Client: How does an antibody grip a site of short-sided alanines, polar amides and charges of both signs, spread over helices and loops? The target is 1205_t:CDS:1 from Paraglomus brasilianum, possibly just one domain of it.

Target sequence: MSQALQTISQETALVDNIPSLDISRTLTAIQTAITRLDTTTATMTNRIDALTTTMTNRIDALTDRIDNMDTRNLARVLNLRITAPDTTLEVISDTTGNVPQNYPETIAALRAMTRQNIDALLTFYRLQNTGTVENKRIRLAKHLGIRLS

Starting Fv, heavy chain (HC) and light chain (LC): VH: DVQLQESGPSLVKPSQTLSLTCSVTGDSISRGYWSWIRKFPGNRLEYMGYVDRDGDTYYNPSLKSRISITRDTSKNQYYLDLNSVTTEDTATYYCANDNLAYWGQGTLVTVSA VL: DIVLTQSPATLSVTPGNSVSLSCRASQSVYGFLHWYQQKSHESPRLLIKYASTLESGIPSRFRGRGRGTRFRLSINSVETEDFGMYFCQQDLSDPLTFGGGTKLEIK

Predicted structure:
Amino acid sequence: MSQALQTISQETALVDNIPSLDISRTLTAIQTAITRLDTTTATMTNRIDALTTTMTNRIDALTDRIDNMDTRNLARVLNLRITAPDTTLEVISDTTGNVPQNYPETIAALRAMTRQNIDALLTFYRLQNTGTVENKRIRLAKHLGIRLS
Amino acid sequence: DVQLQESGPSLVKPSQTLSLTCSVTGDSISRGYWSWIRKFPGNRLEYMGYVDRDGDTYYNPSLKSRISITRDTSKNQYYLDLNSVTTEDTATYYCANDNLAYWGQGTLVTVSA
Amino acid sequence: DIVLTQSPATLSVTPGNSVSLSCRASQSVYGFLHWYQQKSHESPRLLIKYASTLESGIPSRFRGRGRGTRFRLSINSVETEDFGMYFCQQDLSDPLTFGGGTKLEIK
Repeated sequence: MSQALQTISQETALVDNIPSLDISRTLTAIQTAITRLDTTTATMTNRIDALTTTMTNRIDALTDRIDNMDTRNLARVLNLRITAPDTTLEVISDTTGNVPQNYPETIAALRAMTRQNIDALLTFYRLQNTGTVENKRIRLAKHLGIRLS
Repeated sequence: DVQLQESGPSLVKPSQTLSLTCSVTGDSISRGYWSWIRKFPGNRLEYMGYVDRDGDTYYNPSLKSRISITRDTSKNQYYLDLNSVTTEDTATYYCANDNLAYWGQGTLVTVSA
Repeated sequence: DIVLTQSPATLSVTPGNSVSLSCRASQSVYGFLHWYQQKSHESPRLLIKYASTLESGIPSRFRGRGRGTRFRLSINSVETEDFGMYFCQQDLSDPLTFGGGTKLEIK
């Protein structure tokens, strides 16, 4: 496109009494516009690719969070069926899939647990850390799907 | 980089009050639990109690009403008071953080007439 | 109170040999059992938390295991810097309690 327009401009300028620079300037302006469009298109393509990558990563992370939520809720349902104080409880992870080291293995352990360990678990699960130690123990038990009574 | 250091008298007479200070650097005592532990002659360790982030305390029942743990958050210090001491309270006293990962150097307190 | 009984009271070892120290709880502490080292004229140092997790900066020759009422601390290839007292400690329930200690000494 631009080469053909430049050739026409140059040939027209060789004909007598025609201003040769008007056609050449028009063809140069057209070539500049084509180059800007090519640059803009490349930039937009790169931005779309970057956006696509970002969106894919966010969707994958959301899928992982949904799978974690399902696993945690199943564990809570299983814990609700446990009544014997020495039966091993299902472990509830945090929202990122991590498990605490001080998790109560049984209902008996949760009943005996020190305030310090209860506070550490409430912080781990991002729960409110207020009230009496018994209020905290009940709050933790509810989060874990455990019946204390 | 939590550091704890005990200070106070090394000799206390029977029936008096043993008073110790723990100075904390590298963390605020407004967070967590801050403990006192003592080590008797013969290597027996006894957990004495703590003060928590709300200013609430826990005391080992073996010490009953003789013990008081207080704090001053503006100085980043917490304190042990042990009343009516006897020679059986002779021990090295330590302060420590909530998971007992960081301990002070310890101070020997001798109870003797 | 939960009583922690450590054995042996004293353990003599030549550097380079391996040792195992015992801690027994009067009732289950599940995994709420920790190990400390105390050298002469020093404060206690946390070695192992929650029965088996090495504290940051502790050499890998230390290993904890156990659950419930029976716990062991193993030191693979004892070094001269390892001599001193070793205590177990439980924090399942108040009051927190310590074992009577095992003295590790050079043979």

Consultant: It has to replace the water around those polar groups with suitable partners while covering the nonpolar patches. All structures and binding outcomes here are computer predictions, not measurements. Numbering runs sequentially along each chain, not by an antibody scheme, and residues without HC or LC are the target's.

Client: In CDR-L2, LC Y50 lies against Q101 and N102. What does LC Y50T do?

Consultant: The modelled interaction gets much weaker, with no reliable pose. Threonine keeps a hydroxyl but probably cannot replace the ring's broad contact with those amides.

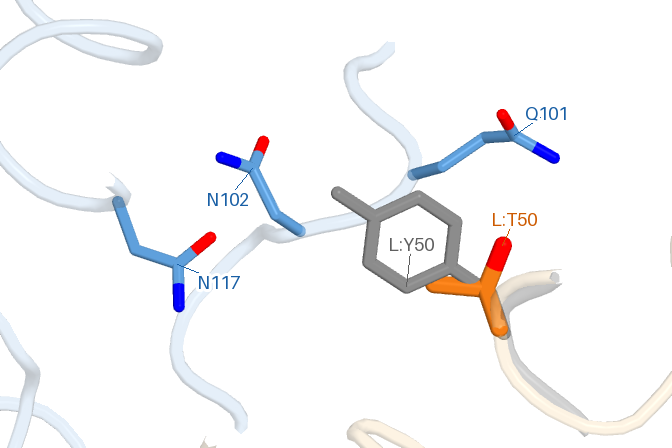
LC Y50T on the earlier pose near Q101, N102 and N117, with the old side chain gray, the new orange and target residues blue. Each close-up shows one of several predicted models, with close polar atoms joined by dashes; the text goes by what most predictions agree on, which may be fewer bonds.

Client: What about LC Y50N with LC F32N? LC F32, in CDR-L1, touches N102, M113 and N117.

Consultant: Much weaker in the model, and the placement becomes uncertain. Amides can hydrogen-bond with amides, but that apparently does not make up for losing both rings.

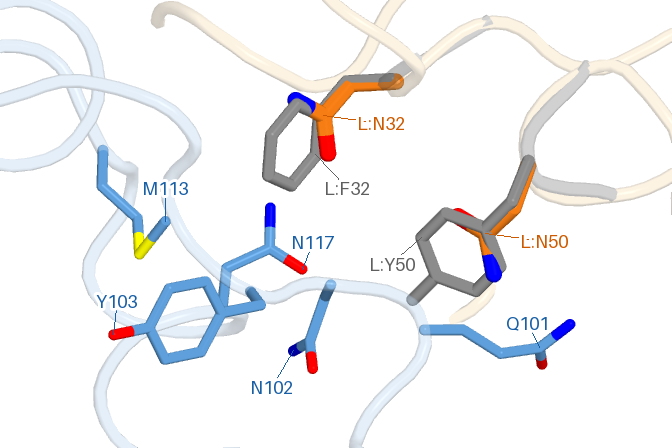
LC F32N and LC Y50N on the earlier pose, near Q101, N102, M113 and N117.

Client: LC L92, in CDR-L3, contacts A109 and makes a backbone-to-backbone hydrogen bond with T114. What happens with LC L92G?

Consultant: The predicted interaction weakens sharply, leaving no dependable pose. Glycine could still make that bond, so the likely cost is lost nonpolar packing or a floppier loop.

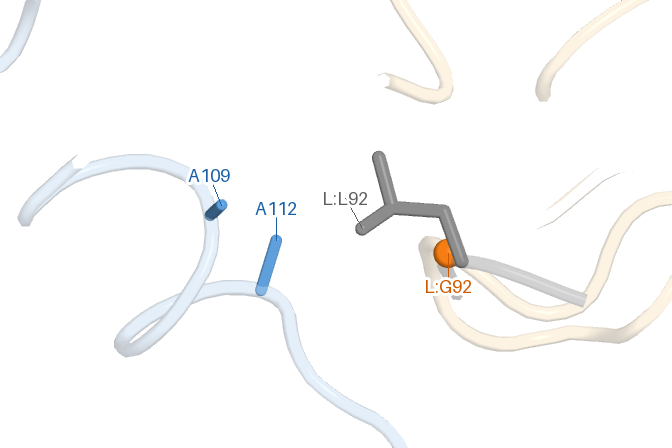
LC L92G beside A109 and A112.

Client: And LC L92R with LC Y50A, changing the neighbors of A109 and of Q101 and N102?

Consultant: This variant is predicted to interact far more weakly, without a settled pose. Losing the ring could suffice, so arginine's share is unknown.

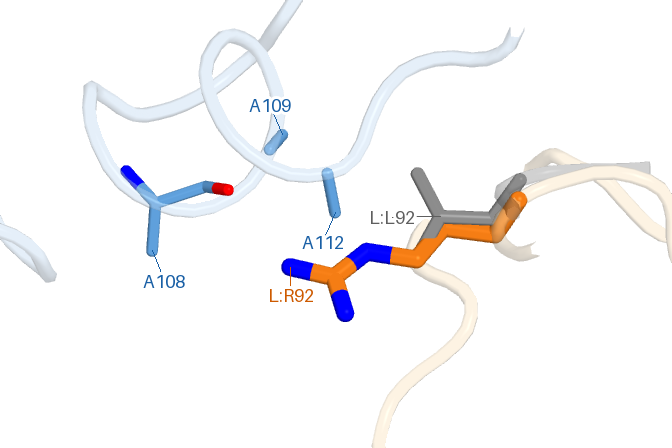
LC L92R on the earlier pose, near A108, A109 and A112.

Client: HC R53, in CDR-H2, forms a salt bridge with D119 and a hydrogen bond with N129, but sits near K136. LC D91 has a backbone hydrogen bond with N117. How do HC R53Y and LC D91P fare?

Consultant: The modelled interaction gets stronger, and this becomes the current lead. HC Y53 rests on D119 and hydrogen-bonds to R115, D119 and K136, while LC P91 keeps the backbone bond. HC D54 gains a salt bridge with R115. LC L92 gains a backbone bond with N117 but leaves A109, and LC F32 loses N117. Relieving repulsion from K136 may help, as may stiffening CDR-L3 with proline; the effects cannot be separated.

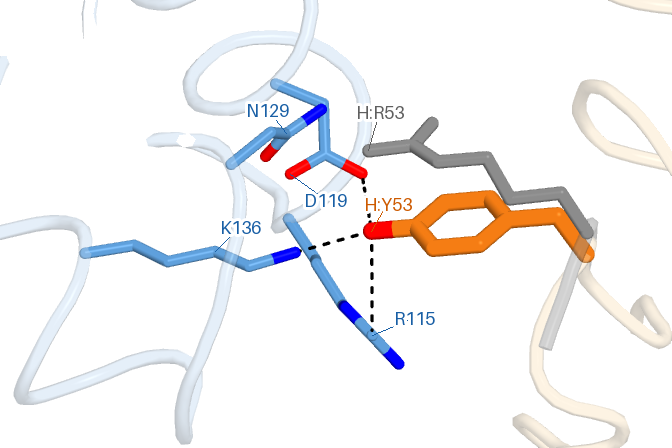
HC R53Y among R115, D119, N129 and K136.

Client: LC F32 now touches N102 and M113. What about LC F32I?

Consultant: A much weaker modelled interaction follows, with no trustworthy pose. Isoleucine is hydrophobic too, so the ring's flat shape or reach probably matters.

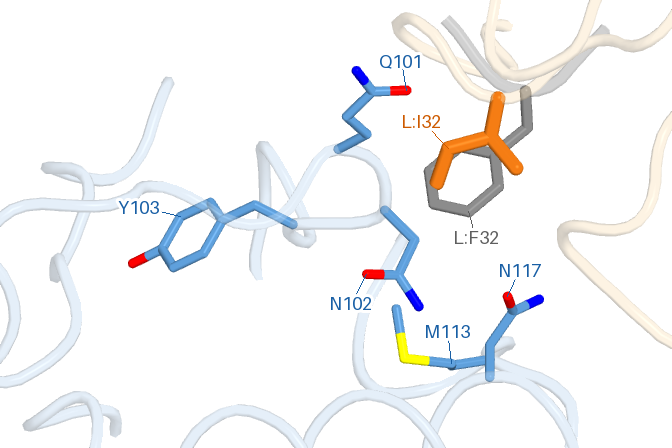
LC F32I near N102, M113 and N117.

Client: LC G31 only grazes E105, and LC S93 sits against A112. What comes of LC G31R with LC S93T?

Consultant: The pair strengthens the predicted interaction and joins the current lead. LC T93 still packs against A112 and adds a hydrogen bond to its backbone, while LC R31 hardly reaches E105. Threonine's branch may orient its hydroxyl, and arginine may attract E105 from a distance, but neither is tested alone.

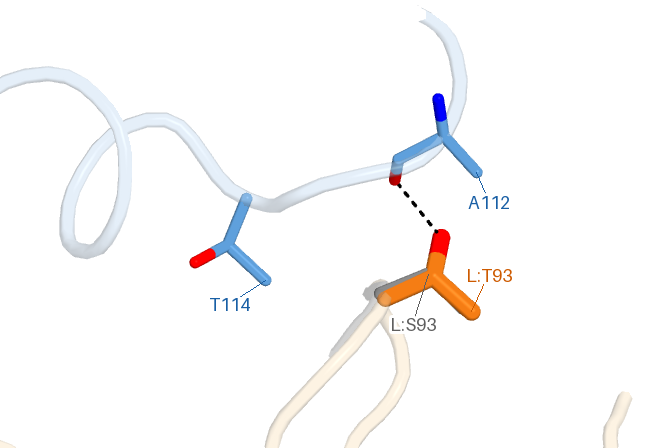
LC S93T beside A112 and T114.

Client: In the current lead, HC D56 forms a salt bridge with R115. LC L92 packs against M113, with backbone bonds to T114 and N117. What about HC D56S with LC L92D?

Consultant: The modelled interaction is far weaker, and no clear pose emerges. Removing a salt bridge and putting a charge beside methionine could each be costly.

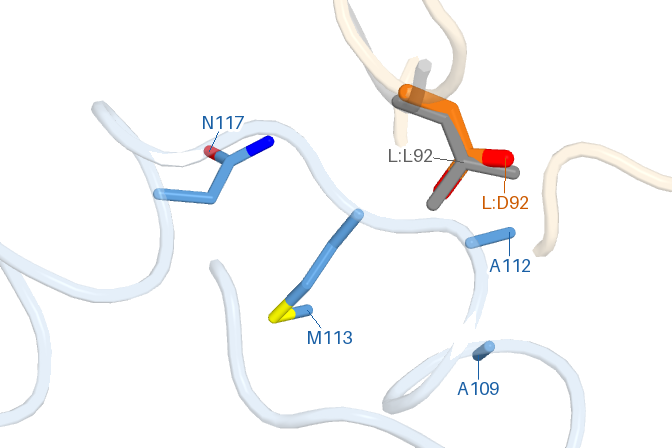
LC L92D on the earlier pose, near A109, A112, M113 and N117.

Client: Suppose HC D56S comes with HC Y33S? That CDR-H1 tyrosine covers R115, Q116 and D119 and hydrogen-bonds to D119.

Consultant: The model gives a much weaker interaction and no firm placement. Serine is probably too short to stand in for the tyrosine, though losing the salt bridge may also contribute.

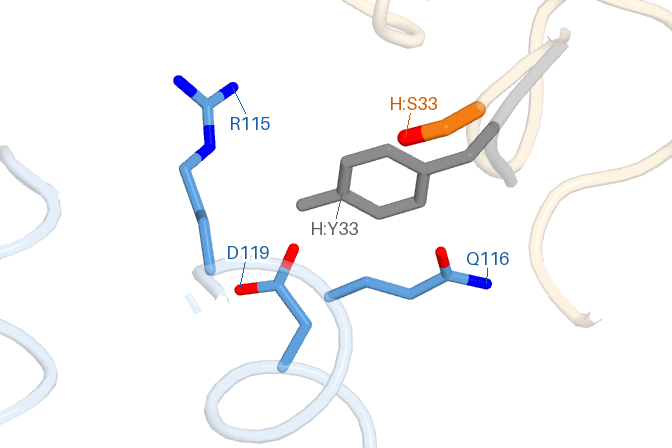
HC Y33S on the earlier pose, near R115, Q116 and D119.

Client: What about HC D56N, at that same R115 contact, with LC D94S, where the aspartate lies against T114?

Consultant: The predicted interaction gets weaker. HC N56 only brushes R115, and LC S94 scarcely meets T114. Asparagine keeps aspartate's size, which suggests that charge holds the R115 contact, but either substitution could explain the decline.

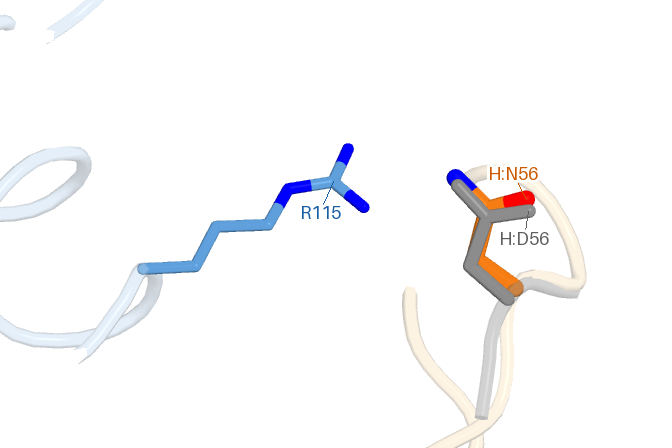
HC D56N beside R115.

Client: HC Y53 bonds with D119 and K136. LC Y30 lies along E105, T106 and A109, hydrogen-bonding to T106. What do HC Y53Q and LC Y30F do?

Consultant: Together they greatly weaken the modelled interaction. HC Q53 keeps only its bond to D119. LC F30 touches T106, A108 and A109 but has no hydroxyl to bond with. LC R31 gains contact with E105, while HC Y33 loses its packing on R115, LC T53 its bond to Q101, and LC T93 its packing on A112. Such scattered losses suggest the whole interface shifts.

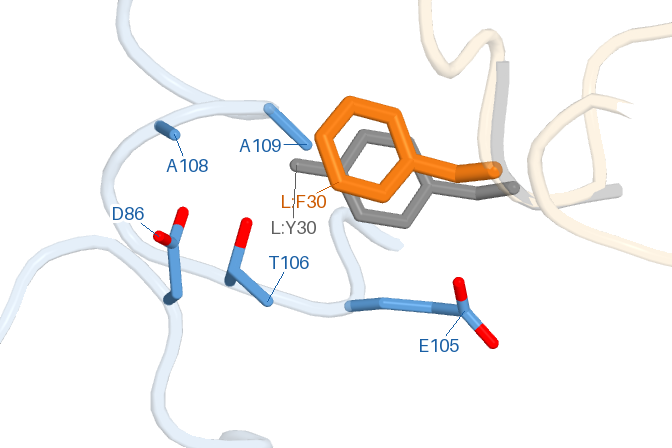
LC Y30F near E105, T106, A108 and A109.

Client: HC D98, in CDR-H3, has a backbone hydrogen bond with Q116. How does HC D98T fare?

Consultant: The modelled interaction grows stronger, making this the current lead. HC T98 has little contact with Q116, so the contacts do not explain the gain.

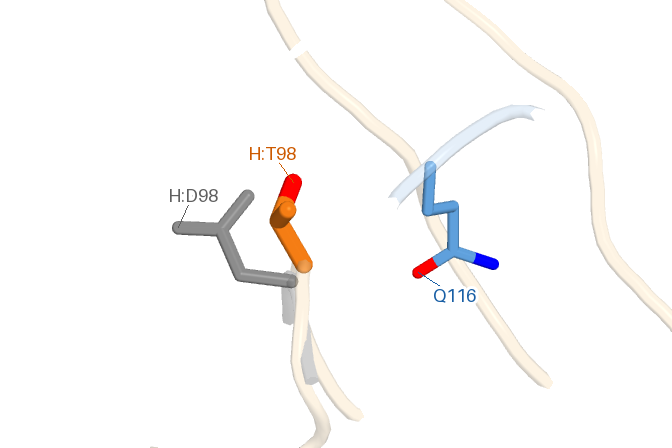
HC D98T beside Q116.

Client: What about LC Y50D, facing Q101 and N102, with LC T93E, where threonine packs and bonds with A112?

Consultant: The interaction is much weaker in the prediction, with no credible pose. The ring is gone again, and glutamate cannot donate a hydrogen bond as threonine can; either may matter.

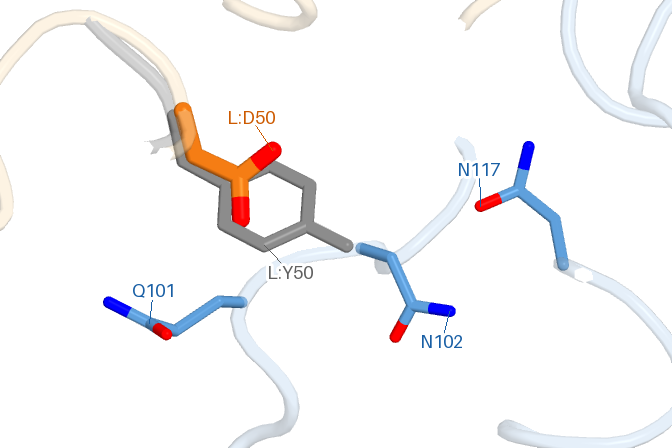
LC Y50D on the earlier pose, near Q101, N102 and N117.

Client: And LC R31E, on the fringe of E105, with LC L92Y, where leucine meets M113?

Consultant: These leave the modelled interaction far weaker and the pose unresolved. Glutamate may repel E105, and tyrosine may crowd leucine's space.

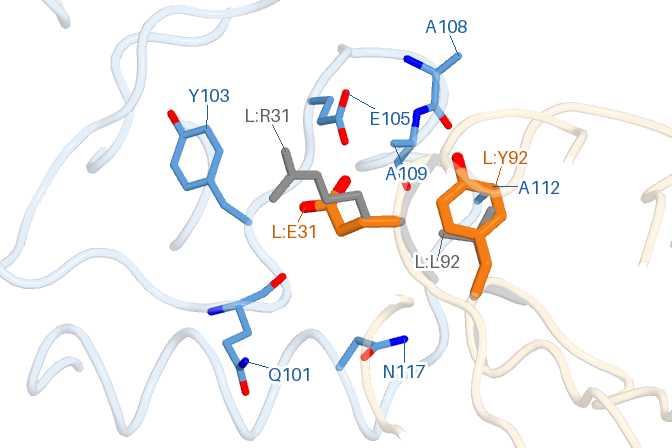
LC L92Y and LC R31E on the earlier pose, near E105, A109, A112 and N117.

Client: Returning to LC F32, against N102 and M113, what does LC F32H do?

Consultant: It weakens the predicted interaction. LC H32 keeps N102 but loses M113. A flat ring seems to preserve the pose where isoleucine does not, but this smaller, more polar one probably suits methionine less well.

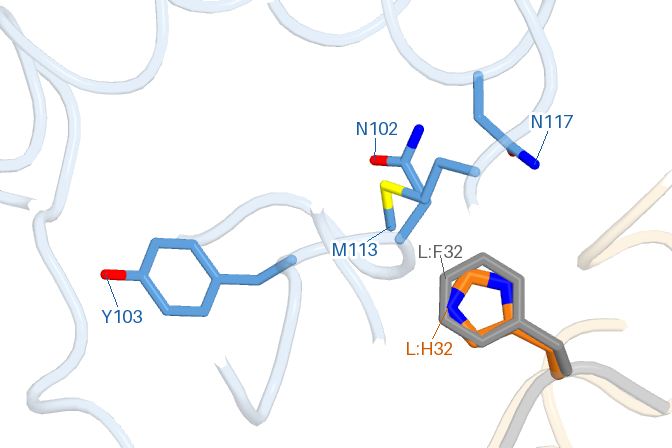
LC F32H near N102, M113 and N117.

Client: What about HC D56S with LC L92E, again changing the partners of R115 and M113?

Consultant: Much weaker, the model says, with no convincing pose. As with LC L92D, a charge near M113 may be unwelcome, but both variants also give up the HC D56 salt bridge.

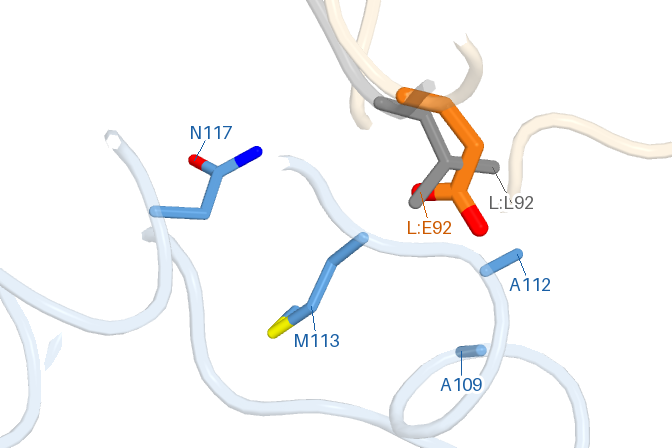
LC L92E on the earlier pose, near A109, A112, M113 and N117.

Client: Which design comes out best overall?

Consultant: The one carrying HC R53Y, HC D98T, LC G31R, LC D91P and LC S93T. Its modelled interaction is much stronger than the starting design's, and its interface is confidently predicted.

Its sequences: VH: DVQLQESGPSLVKPSQTLSLTCSVTGDSISRGYWSWIRKFPGNRLEYMGYVDYDGDTYYNPSLKSRISITRDTSKNQYYLDLNSVTTEDTATYYCANTNLAYWGQGTLVTVSA VL: DIVLTQSPATLSVTPGNSVSLSCRASQSVYRFLHWYQQKSHESPRLLIKYASTLESGIPSRFRGRGRGTRFRLSINSVETEDFGMYFCQQPLTDPLTFGGGTKLEIK

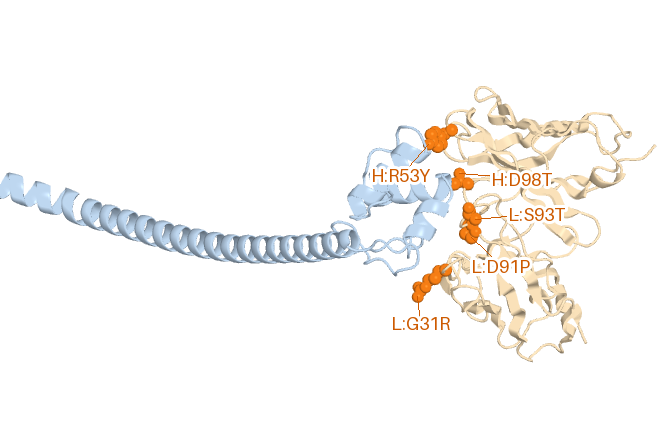
The final complex, with the target pale blue, the binder pale orange and substituted side chains as orange spheres.

Client: So what does this target want from a binder?

Consultant: The predictions favor aromatic rings over its polar surface: LC Y50 on Q101 and N102, and LC F32 between N102 and M113. They also favor leucine at LC 92, packing against M113 while its backbone bonds with T114 and N117. Single substitutions support all three positions.

The remaining evidence comes mostly from paired substitutions and contacts. It favors tyrosines that both pack and hydrogen-bond: HC Y33 and HC Y53 around D119, and LC Y30 at T106. HC D52, HC D54 and HC D56 offer negative charge to R115, framework LC R67 pairs with E105, and LC T93 offers a hydroxyl to the A112 backbone. Threonine is favored over aspartate at HC 98, for unclear reasons.

The predictions argue against shrinking the rings, trading LC F32 for a branched side chain or stripping away the LC L92 side chain. More tentatively, they discourage neutralizing HC D56 and placing charges beside M113 or like charges near E105 and K136.